The target is the bacterial DNA mismatch repair protein MutS, possibly just one domain of it: MSDKYEVQEYPINGMLDLHAFKPNEINSLIPEYITECINRNIVEIRIIHGKGKGVLRRGVHAILERDPRVISFEMAKDRSSWGATIVHLTPAL
The starting binder is a nanobody, numbered, like the target, by simple position along the chain shown: QVQLQESGGGLVQAGGSLRLSCAASERTLSGYAVGWFRQAPGREREFLAQISKSGFKMYYAESVKDRTTISRDNAKNTVYLEMNNLNADDTGIYFCAASYKDDGVDPSDFDYWGQGTQVTVSS

Here is the predicted structure of the unmutated complex.
């Protein structure tokens, strides 16, 4: 029928796994994800970029350094050291 | 006044893949949901896919969901449509369109339209 379509949605729960996206998307993806998290009063997020050669990690960190909504970020220490970055965000007004 | 330009159309072999781009000039696409439609001669315009303003919600027509991907790169002001395993029924003019509505799937939900790009699938 003309109304038949499927909806796919990436959950906005504070965890962004970059494996689910193409690398050339991260420059717009990360700021948009931060926006969605702030709108939901989620002010600590985890961005999973993997350990690899560090290219994706460095790209993520560069984006975070430029975003005024980011208070701070650090590498995750416990289960996925180097594989994820924890980000602390300014709350919504 | 969003001016949309499709690119990437042309002749494609059956079983091949389609990679279309929708770029905006003059204005940013970041405030709009963007959809892709197609139209074969003598048929009504058919919804294919739509991506929300944020890019975290996508709508796919049931008939093409298994072989179609929509994505956006707001930094490049561009939306992409990829469709695999093409056949003759995929021949037509492909249009991108922008909407202020974040959940539109009907042509009447879209405020701005590109001129379209022809895709022809040969055997």
């Amino acid at each position: 029928m003309s109304d038949k379509y499927e909806v796919q949605e990436y959950p906005i729960n504070g965890m962004l796994d970059l494996h689910a996206f193409k690398p050339n998307e991260i420059n717009s993806l990360i700021p948009e994800y931060i926006t969605e998290c702030i709108n939901r009063n989620i002010v600590e997020i985890r961005i999973i970029h993997g350990k690899g050669k560090g290219v994706l990690r460095r790209g993520v960190h560069a984006i975070l350094e430029r975003d005024p909504r980011v208070i701070s970020f650090e590498m995750a220490k416990d289960r996925s050291s180097w594989g994820a970055t924890i980000v602390h965000l300014t709350p919504a007004l | 006044q969003v001016q949309l330009q499709e690119s990437g159309g042309g002749l494609v072999q059956a079983g091949g893949s389609l990679r279309l781009s929708c770029a905006a000039s003059e204005r940013t696409l970041s405030g709009y949901a963007v959809g892709w439609f197609r139209q074969a001669p003598g048929r009504e315009r058919e919804f294919l896919a739509q991506i929300s303003k944020s890019g975290f919600k996508m709508y796919y027509a049931e008939s093409v969901k298994d072989r179609t991907t929509i994505s956006r790169d707001n930094a490049k002001n561009t939306v992409y449509l990829e469709m695999n395993n093409l056949n003759a029924d995929d021949t037509g003019i492909y249009f991108c369109a922008a909407s202020y509505k974040d959940d539109g799937v009907d042509p009447s939900d879209f405020d701005y339209w590109g001129q379209g790009t022809q895709v022809t699938v040969s055997s």
The structures here are models, and each effect on binding is a computed call, based on how a structure prediction model scored the interface; nothing was measured.

What happens if a large aromatic side chain in the binder's CDR2 becomes a polar one, while a neighbor loses its ring too? The first round makes Phe56→Gln + Tyr59→Leu. In the parent, here the starting design, Phe56 reaches the target's Tyr10, Ile12, Phe21, Leu29, Glu32, Tyr33 and Glu36, and its backbone hydrogen-bonds with the backbone of Tyr10. Tyr59 lies against the target's Tyr5 and Val7. The pair comes out far behind in the prediction, and the parent stays. The model places neither new side chain reliably, so there are no new contacts to read. Gln is probably a poor stand-in for Phe on a largely hydrophobic patch, though the two mutations cannot be separated.

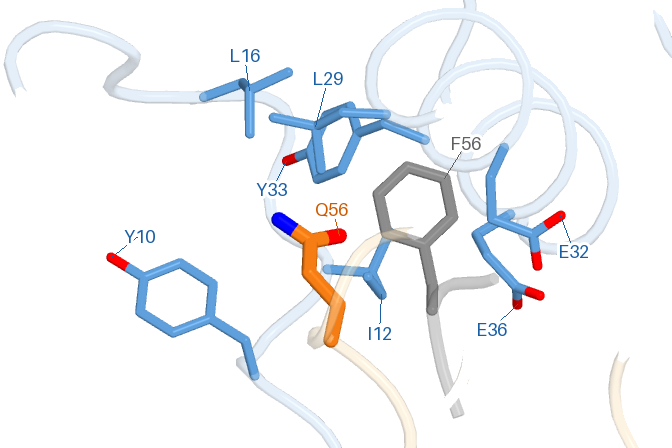
Phe56→Gln, with the target's Tyr10, Ile12, Leu29 and Tyr33 among the residues drawn; the old side chain is gray, the new one orange and the target blue. These views use one predicted model apiece and draw its polar contacts as dashes; the description keeps to bonds found in a majority of the models.

Does a new negative charge matter in CDR3, at a position that touches nothing? Ser108→Glu puts one there; Ser108 has no steady contact with the target. Predicted binding is unchanged, and the mutation is not carried forward. Glu108 finds no steady partner either, which probably explains the indifference: the charge has nothing on the target to meet.

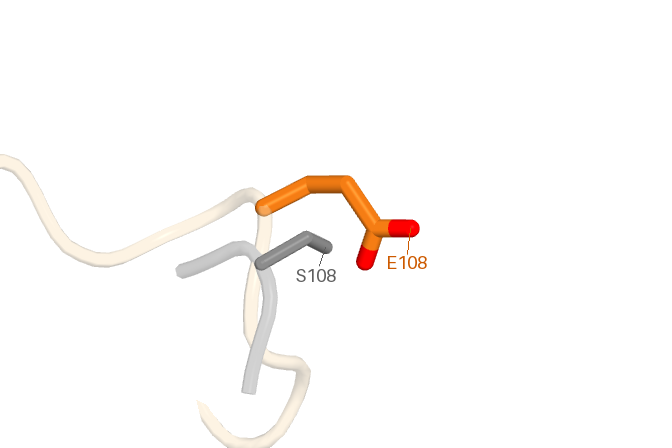
Ser108→Glu in CDR3, where no target residue is close enough to be drawn.

Back to Phe56: is being hydrophobic enough, or does the ring count? Phe56→Leu, made alone, keeps a greasy side chain in the same broad pocket of Tyr10, Ile12, Phe21, Leu29, Glu32, Tyr33 and Glu36. The variant ranks lower than the parent, which stays in place. Leu56 has no dependable modelled position, so its contacts can't be listed. The likely reason is that Leu is smaller and has no aromatic face to offer this patch.

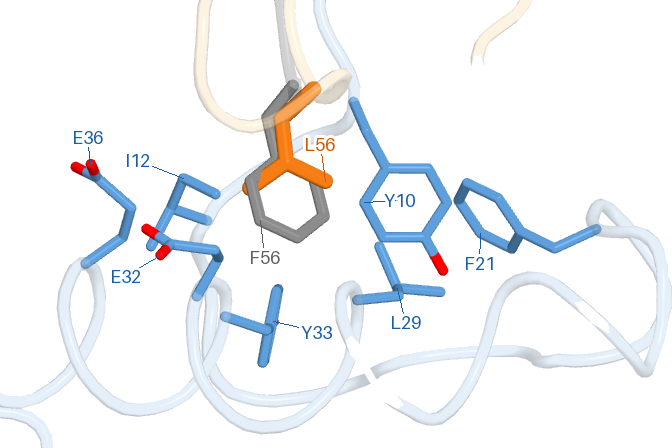
Phe56→Leu, with the target's Tyr10, Phe21, Leu29 and Tyr33 among the residues drawn.

One position along, what does reversing a charge do? Lys57, also in CDR2, rests on the target's Val7 and Glu9, and Lys57→Glu turns its positive charge negative. The mutation is predicted to impair binding, so the parent is kept. The new side chain's placement is uncertain, but a simple inference is available: one Glu now sits near another, the target's Glu9, and like charges repel.

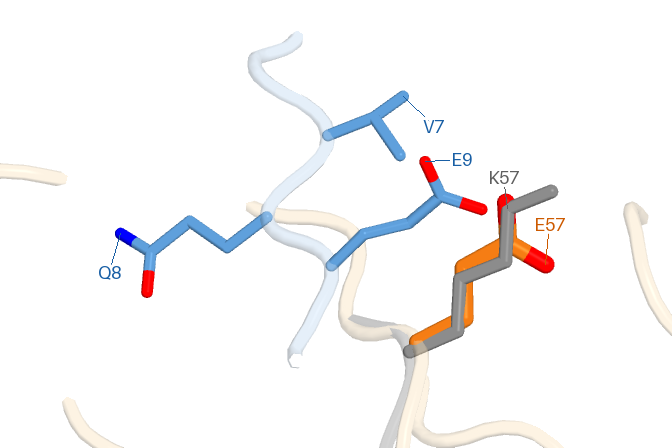
Lys57→Glu, with the target's Val7, Gln8 and Glu9 drawn.

Can several contact positions be changed at once? This round combines Ser54→Leu + Phe56→Asn + Lys57→Gly + Val105→Ile. In the parent, Ser54 touches the target's Glu36, Phe56 fills its wide patch, Lys57 meets Val7 and Glu9, and Val105, in CDR3, leans on Tyr5. The modelled interaction gets much weaker, and none of the four is kept. None of the new side chains is confidently placed. Asn, small and polar where Phe was, is a likely contributor, but the blame can't be divided.

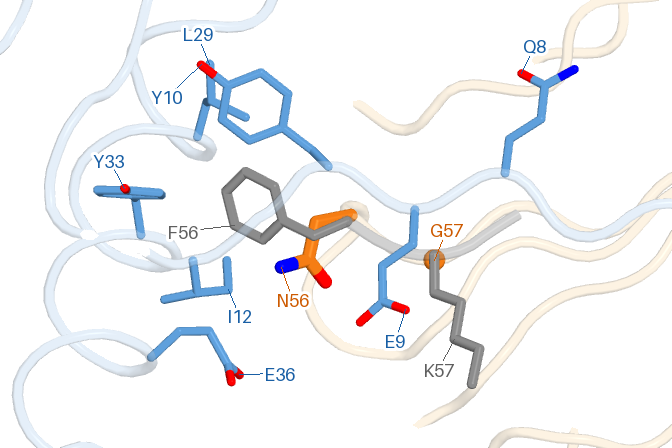
Phe56→Asn and Lys57→Gly laid onto the earlier design's pose, with the target's Glu9, Tyr10, Leu29 and Tyr33 among the residues drawn.

What if position 56 stays aromatic, and the neighborhood changes instead? Here the set is Ser54→Arg + Phe56→Tyr + Tyr59→Arg + Val105→Ile. The old residues touch what they did before: Ser54 on Glu36, Phe56 across its patch, Tyr59 on Tyr5 and Val7, Val105 on Tyr5. This variant, too, ranks far lower than the parent, which remains. On paper Arg54 could have suited the target's Glu36, yet the model commits to no position for it or the other three. The contacts don't say which change does the damage.

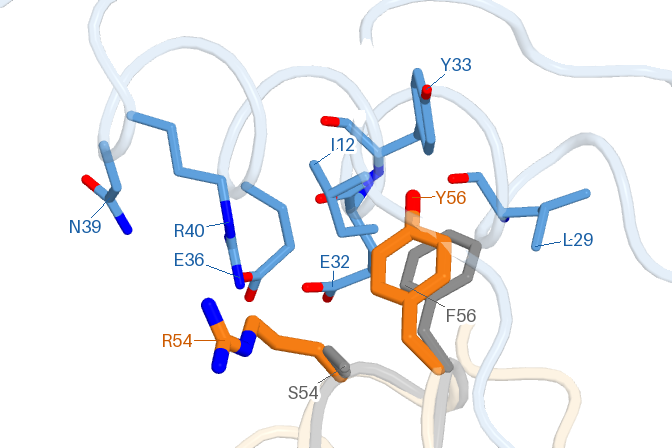
Ser54→Arg and Phe56→Tyr laid onto the earlier design's pose, with the target's Leu29, Glu32, Tyr33 and Glu36 among the residues drawn.

Suppose Lys57 becomes small and neutral rather than negative. Lys57→Thr + Met58→Val does this, and also trims the next residue, whose backbone hydrogen-bonds with the backbone of the target's Gln8. Predicted binding is improved, and both mutations enter the new parent. Thr57 makes only light contact with Val7, Gln8 and Glu9, while Val58 keeps the backbone bond and now also rests against Gln8. Elsewhere, the binder's Ser71 meets Glu25 and Asn74 meets Ser28. These small added contacts may account for the gain, but its credit belongs to the pair.

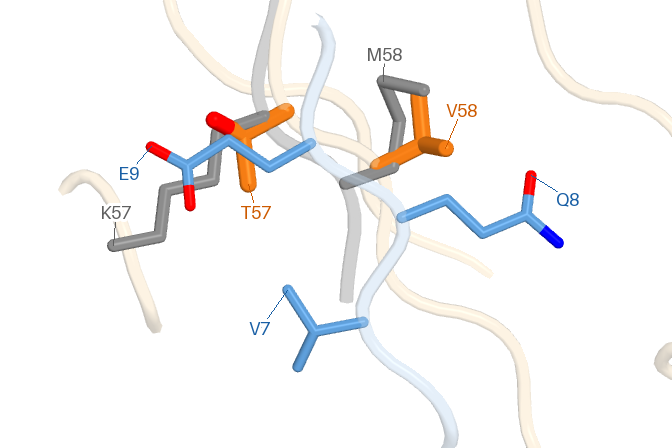
Lys57→Thr and Met58→Val, with the target's Val7, Gln8 and Glu9 drawn.

Could a residue that touches nothing be put to work? Gly55, in CDR2, has no steady contact, and neither do Tyr100 and Asp103 in CDR3. The round is Gly55→Arg + Val58→Met + Tyr100→Pro + Asp103→Gly, the second returning position 58 to its original residue. The variant comes out ahead in the prediction, and all four are carried forward. Arg55 forms salt bridges with the target's Glu25 and Glu32, hydrogen-bonds to Ser28 and lies on Leu29. Met58 keeps Val58's contacts, and positions 100 and 103 still touch nothing. A positive charge between two acids is the likeliest source of the gain, though no variant isolates it.

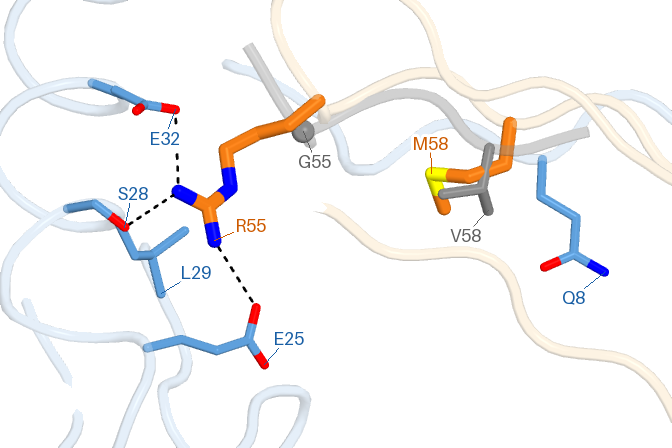
Gly55→Arg and Val58→Met, with the target's Gln8, Glu25, Ser28, Leu29 and Glu32 drawn.

Can the positive charge move over by one residue? Ser54→Lys + Arg55→Asn tries it. Ser54 now only grazes Glu32 and Glu36, while Arg55 holds the salt bridges just described. The move is predicted to impair binding severely, and the parent stands. Neither new side chain has a trustworthy position. Asn carries no charge, so it can't replace Arg55's salt bridges, and Lys54 apparently doesn't make up for them.

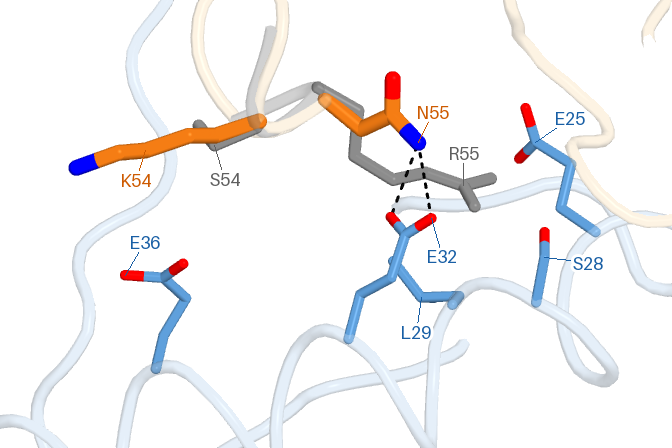
Ser54→Lys and Arg55→Asn, with the target's Glu25, Ser28, Leu29, Glu32 and Glu36 drawn.

Would a hydrophobic residue do at 55, beside a slightly more polar ring at 56? Arg55→Ile + Phe56→Tyr gives up the contacts to Glu25, Ser28 and Glu32, and alters the ring that sits among Tyr10, Ile12, Leu29, Glu32, Tyr33 and Glu36. The modelled interaction gets far weaker, leaving the parent unchanged. The model is unsure of both side chains. Ile has no charge to answer the two acids, which probably matters, but Tyr56's share is unknown.

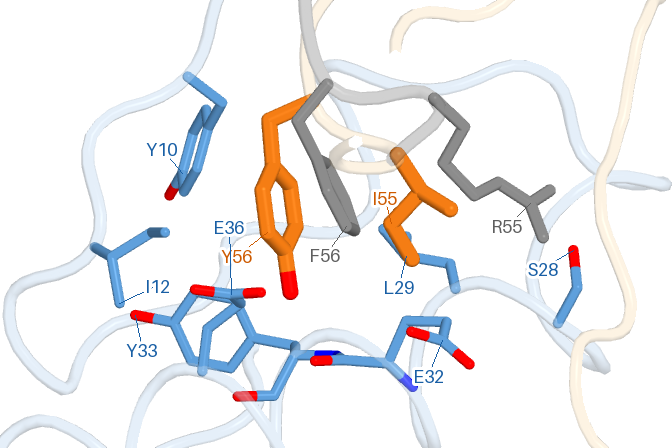
Arg55→Ile and Phe56→Tyr, with the target's Tyr10, Ser28, Leu29, Glu32 and Tyr33 among the residues drawn.

And if Phe56 is left alone? Arg55→Ile + Val105→Leu pairs the same loss of charge with a modest enlargement in CDR3, where Val105 touches Tyr5. Once again the variant falls far behind the parent, and neither mutation is kept. This time the contacts can be read: Ile55 still lies on Leu29 and Glu32, and Leu105 still meets Tyr5. What has vanished is the salt bridges and the hydrogen bond to Ser28, which makes lost charge the likely cause.

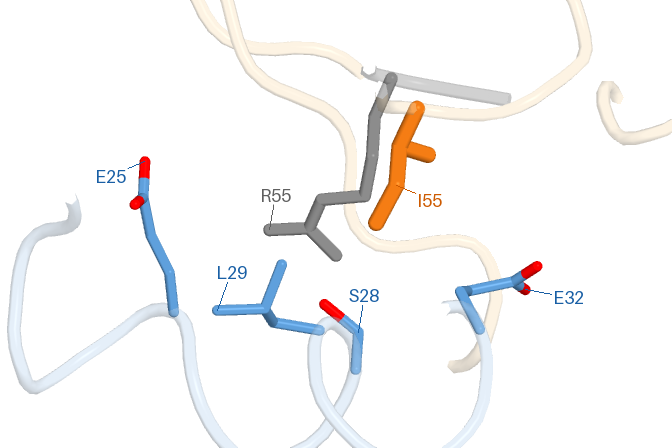
Arg55→Ile, with the target's Glu25, Ser28, Leu29 and Glu32 drawn.

Can other changes make up for Ile55? Arg55→Ile + Thr57→Ser + Tyr59→Phe + Val105→Tyr alters four contact positions. In the parent, Thr57 touches Glu9, Tyr59 touches Tyr5 and Val7, and Val105 touches Tyr5. Predicted binding is greatly reduced, so the parent holds. Ser57 does gain a hydrogen bond to Glu9, and Tyr105 stays on Tyr5, but Phe59 keeps only Val7 and Ile55 only Glu32. The missing salt bridges again look important, within a group that can't be untangled.

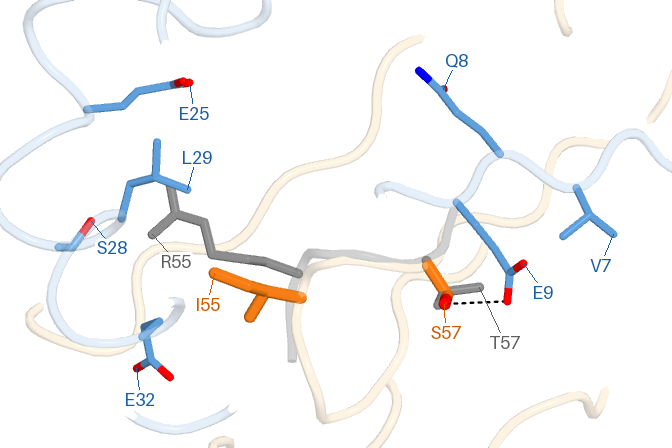
Arg55→Ile and Thr57→Ser, with the target's Glu9, Glu25, Ser28, Leu29 and Glu32 among the residues drawn.

What if Arg55 stays and its surroundings change? The mutations are Ser54→Asp + Phe56→Tyr + Tyr59→Thr + Val105→Leu, replacing Ser54's faint touch on Glu32 and Glu36, Phe56's broad contact, Tyr59's hold on Tyr5 and Val7, and Val105's on Tyr5. The variant ranks far lower, and the parent remains. Yet Tyr56 looks well seated: it keeps the backbone bond with Tyr10, touches Phe21, and its side chain hydrogen-bonds to the backbone of Tyr33, though it loses Glu32 and Glu36. Asp54 finds no steady contact. Its negative charge near two acids may be part of the problem.

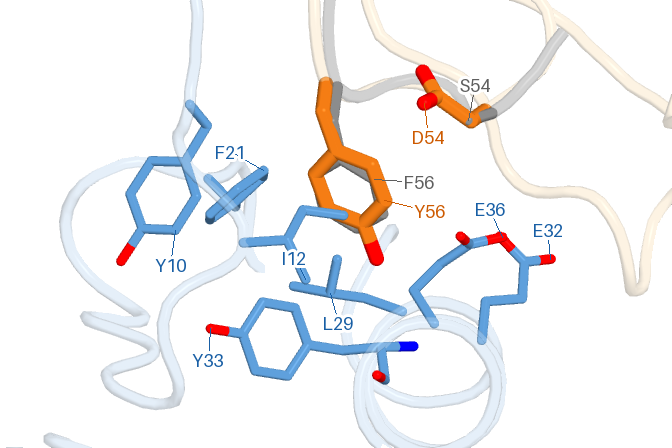
Ser54→Asp and Phe56→Tyr, with the target's Tyr10, Phe21, Glu32, Tyr33 and Glu36 among the residues drawn.

Could an aromatic ring replace Arg55? The round is Ser54→Glu + Arg55→Tyr + Thr57→Val + Tyr59→Pro. It gives up the salt bridges to Glu25 and Glu32, along with Ser54's light touch, Thr57's contact with Glu9 and Tyr59's with Tyr5 and Val7. It comes out far behind in the prediction, and nothing is carried over. No new side chain is placed with confidence. By charge alone, the trade looks poor: a positive residue leaves and a negative one arrives beside target acids.

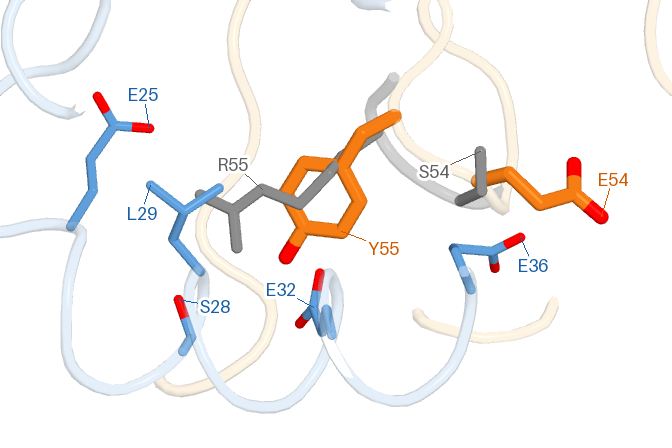
Ser54→Glu and Arg55→Tyr laid onto the earlier design's pose, with the target's Glu25, Ser28, Leu29, Glu32 and Glu36 drawn.

How much does the ring at position 59 matter by itself? Tyr59→Thr, made alone, removes it from Tyr5 and Val7. Predicted binding is about the same, and the parent keeps its Tyr. Thr59 still touches Tyr5 but not Val7, while the binder's Phe47 now reaches Tyr5 and Phe56 reaches Phe21. Those neighbors may compensate for the smaller side chain.

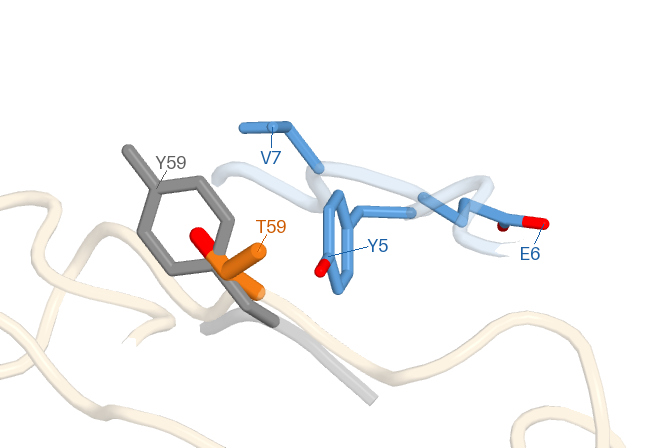
Tyr59→Thr, with the target's Tyr5, Glu6 and Val7 drawn.

Would a second Arg help, this time facing Glu9? Thr57→Arg comes with Ser54→Gln + Met58→Ile + Val105→Met. The old residues touch Glu9 (Thr57), Glu32 and Glu36 faintly (Ser54), Gln8 (Met58) and Tyr5 (Val105). The variant is predicted to bind far less well than the parent, which stays. Even so, Arg57 forms a salt bridge with Glu9, Gln54 rests on Glu32 and Met105 stays on Tyr5; Ile58 keeps only its backbone bond with Gln8. These contacts don't explain so large a drop.

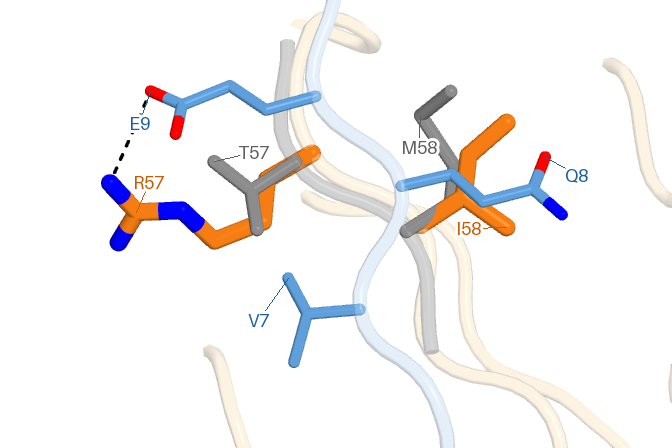
Thr57→Arg and Met58→Ile, with the target's Val7, Gln8 and Glu9 drawn.

Can a residue matter without touching the target? Ser52→Leu, a single mutation in CDR2, replaces a small polar side chain that has no steady contact. It ranks higher, and Leu52 joins the parent. Leu52 has no steady contact either; the one listed gain is Phe56 reaching Phe21. The effect may be indirect, through the binder's own loop, but the contacts don't settle it.

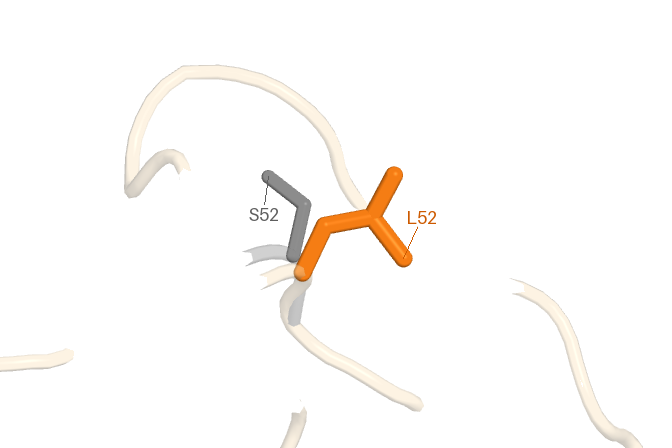
Ser52→Leu in CDR2, where no target residue is close enough to be drawn.

Does the improved loop now tolerate losing Arg55? Thr28→Ser + Arg55→Pro + Met58→Ile + Pro100→Leu tests it in company. Arg55 still has its salt bridges and Met58 its backbone bond with Gln8, while Thr28, in CDR1, and Pro100 touch nothing. Predicted binding is reduced, and the parent is retained. Pro55 still lies on Leu29 and Glu32, and Ile58 keeps the backbone bond. Ser54 gains a hydrogen bond to Glu36 and Ser71 one to Asn24, but Asp73 and Asn74 lose theirs to Ser28 and Glu32. Losing Arg55's charge is a plausible cause, not an isolated one.

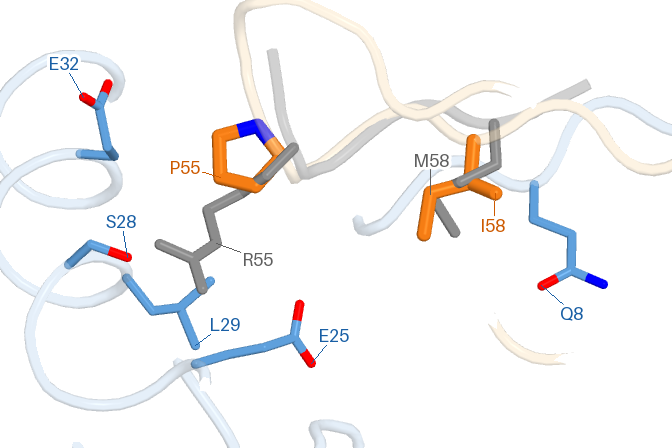
Arg55→Pro and Met58→Ile, with the target's Gln8, Glu25, Ser28, Leu29 and Glu32 drawn.

So where does this leave us? The best design is the parent that gained Ser52→Leu. It also carries Gly55→Arg, Lys57→Thr, Tyr100→Pro and Asp103→Gly, and is predicted to bind far better than the start, with moderate confidence in its modelled interface: QVQLQESGGGLVQAGGSLRLSCAASERTLSGYAVGWFRQAPGREREFLAQILKSRFTMYYAESVKDRTTISRDNAKNTVYLEMNNLNADDTGIYFCAASPKDGGVDPSDFDYWGQGTQVTVSS

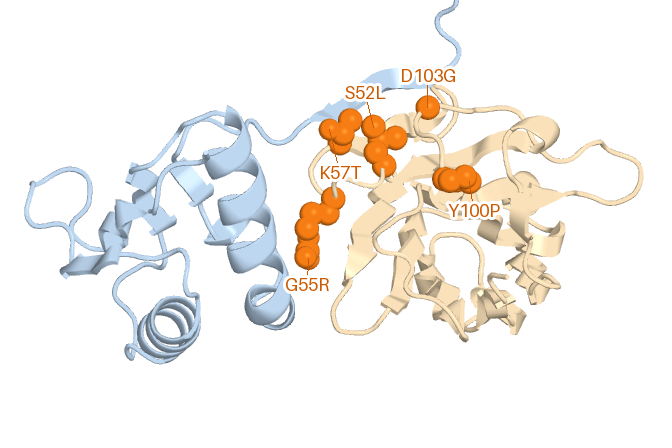
The whole final complex, with the target pale blue, the binder pale orange, and the side chains that differ from the start shown as orange spheres.

What, then, does this target want from a binder? The predictions favor a large aromatic residue at 56, set among Tyr10, Ile12, Phe21, Leu29 and Tyr33. Phe is the best seen; Leu alone falls behind, and Gln, Asn and Tyr appear only in groups that do. At 55 they favor Arg, facing Glu25 and Glu32. It arrived in a group, but every variant replacing it, with Asn, Ile, Tyr or Pro, ranks lower, always alongside other mutations.

Beside Glu9, position 57 seems to suit a small neutral residue such as Thr, and Glu is best avoided. An extra salt bridge there is no guarantee, as Arg57's group shows. Position 58 contributes its backbone bond with Gln8 and accepts Met or Val, with Ile unresolved. Position 59 tolerates Thr, while Val105 is best left on Tyr5, since its replacements were tried only in losing groups. The same holds for Ser54, where acids near Glu32 and Glu36 look especially unpromising.

Away from direct contact, Leu52 helps and position 108 seems indifferent. The framework also contributes, through backbone bonds from Tyr60 to Glu6 and Glu62 to Lys4, and salt bridges from Lys65 to Glu6 and Glu82 to Lys22. None of these was varied, so keeping them is the cautious choice rather than a tested one.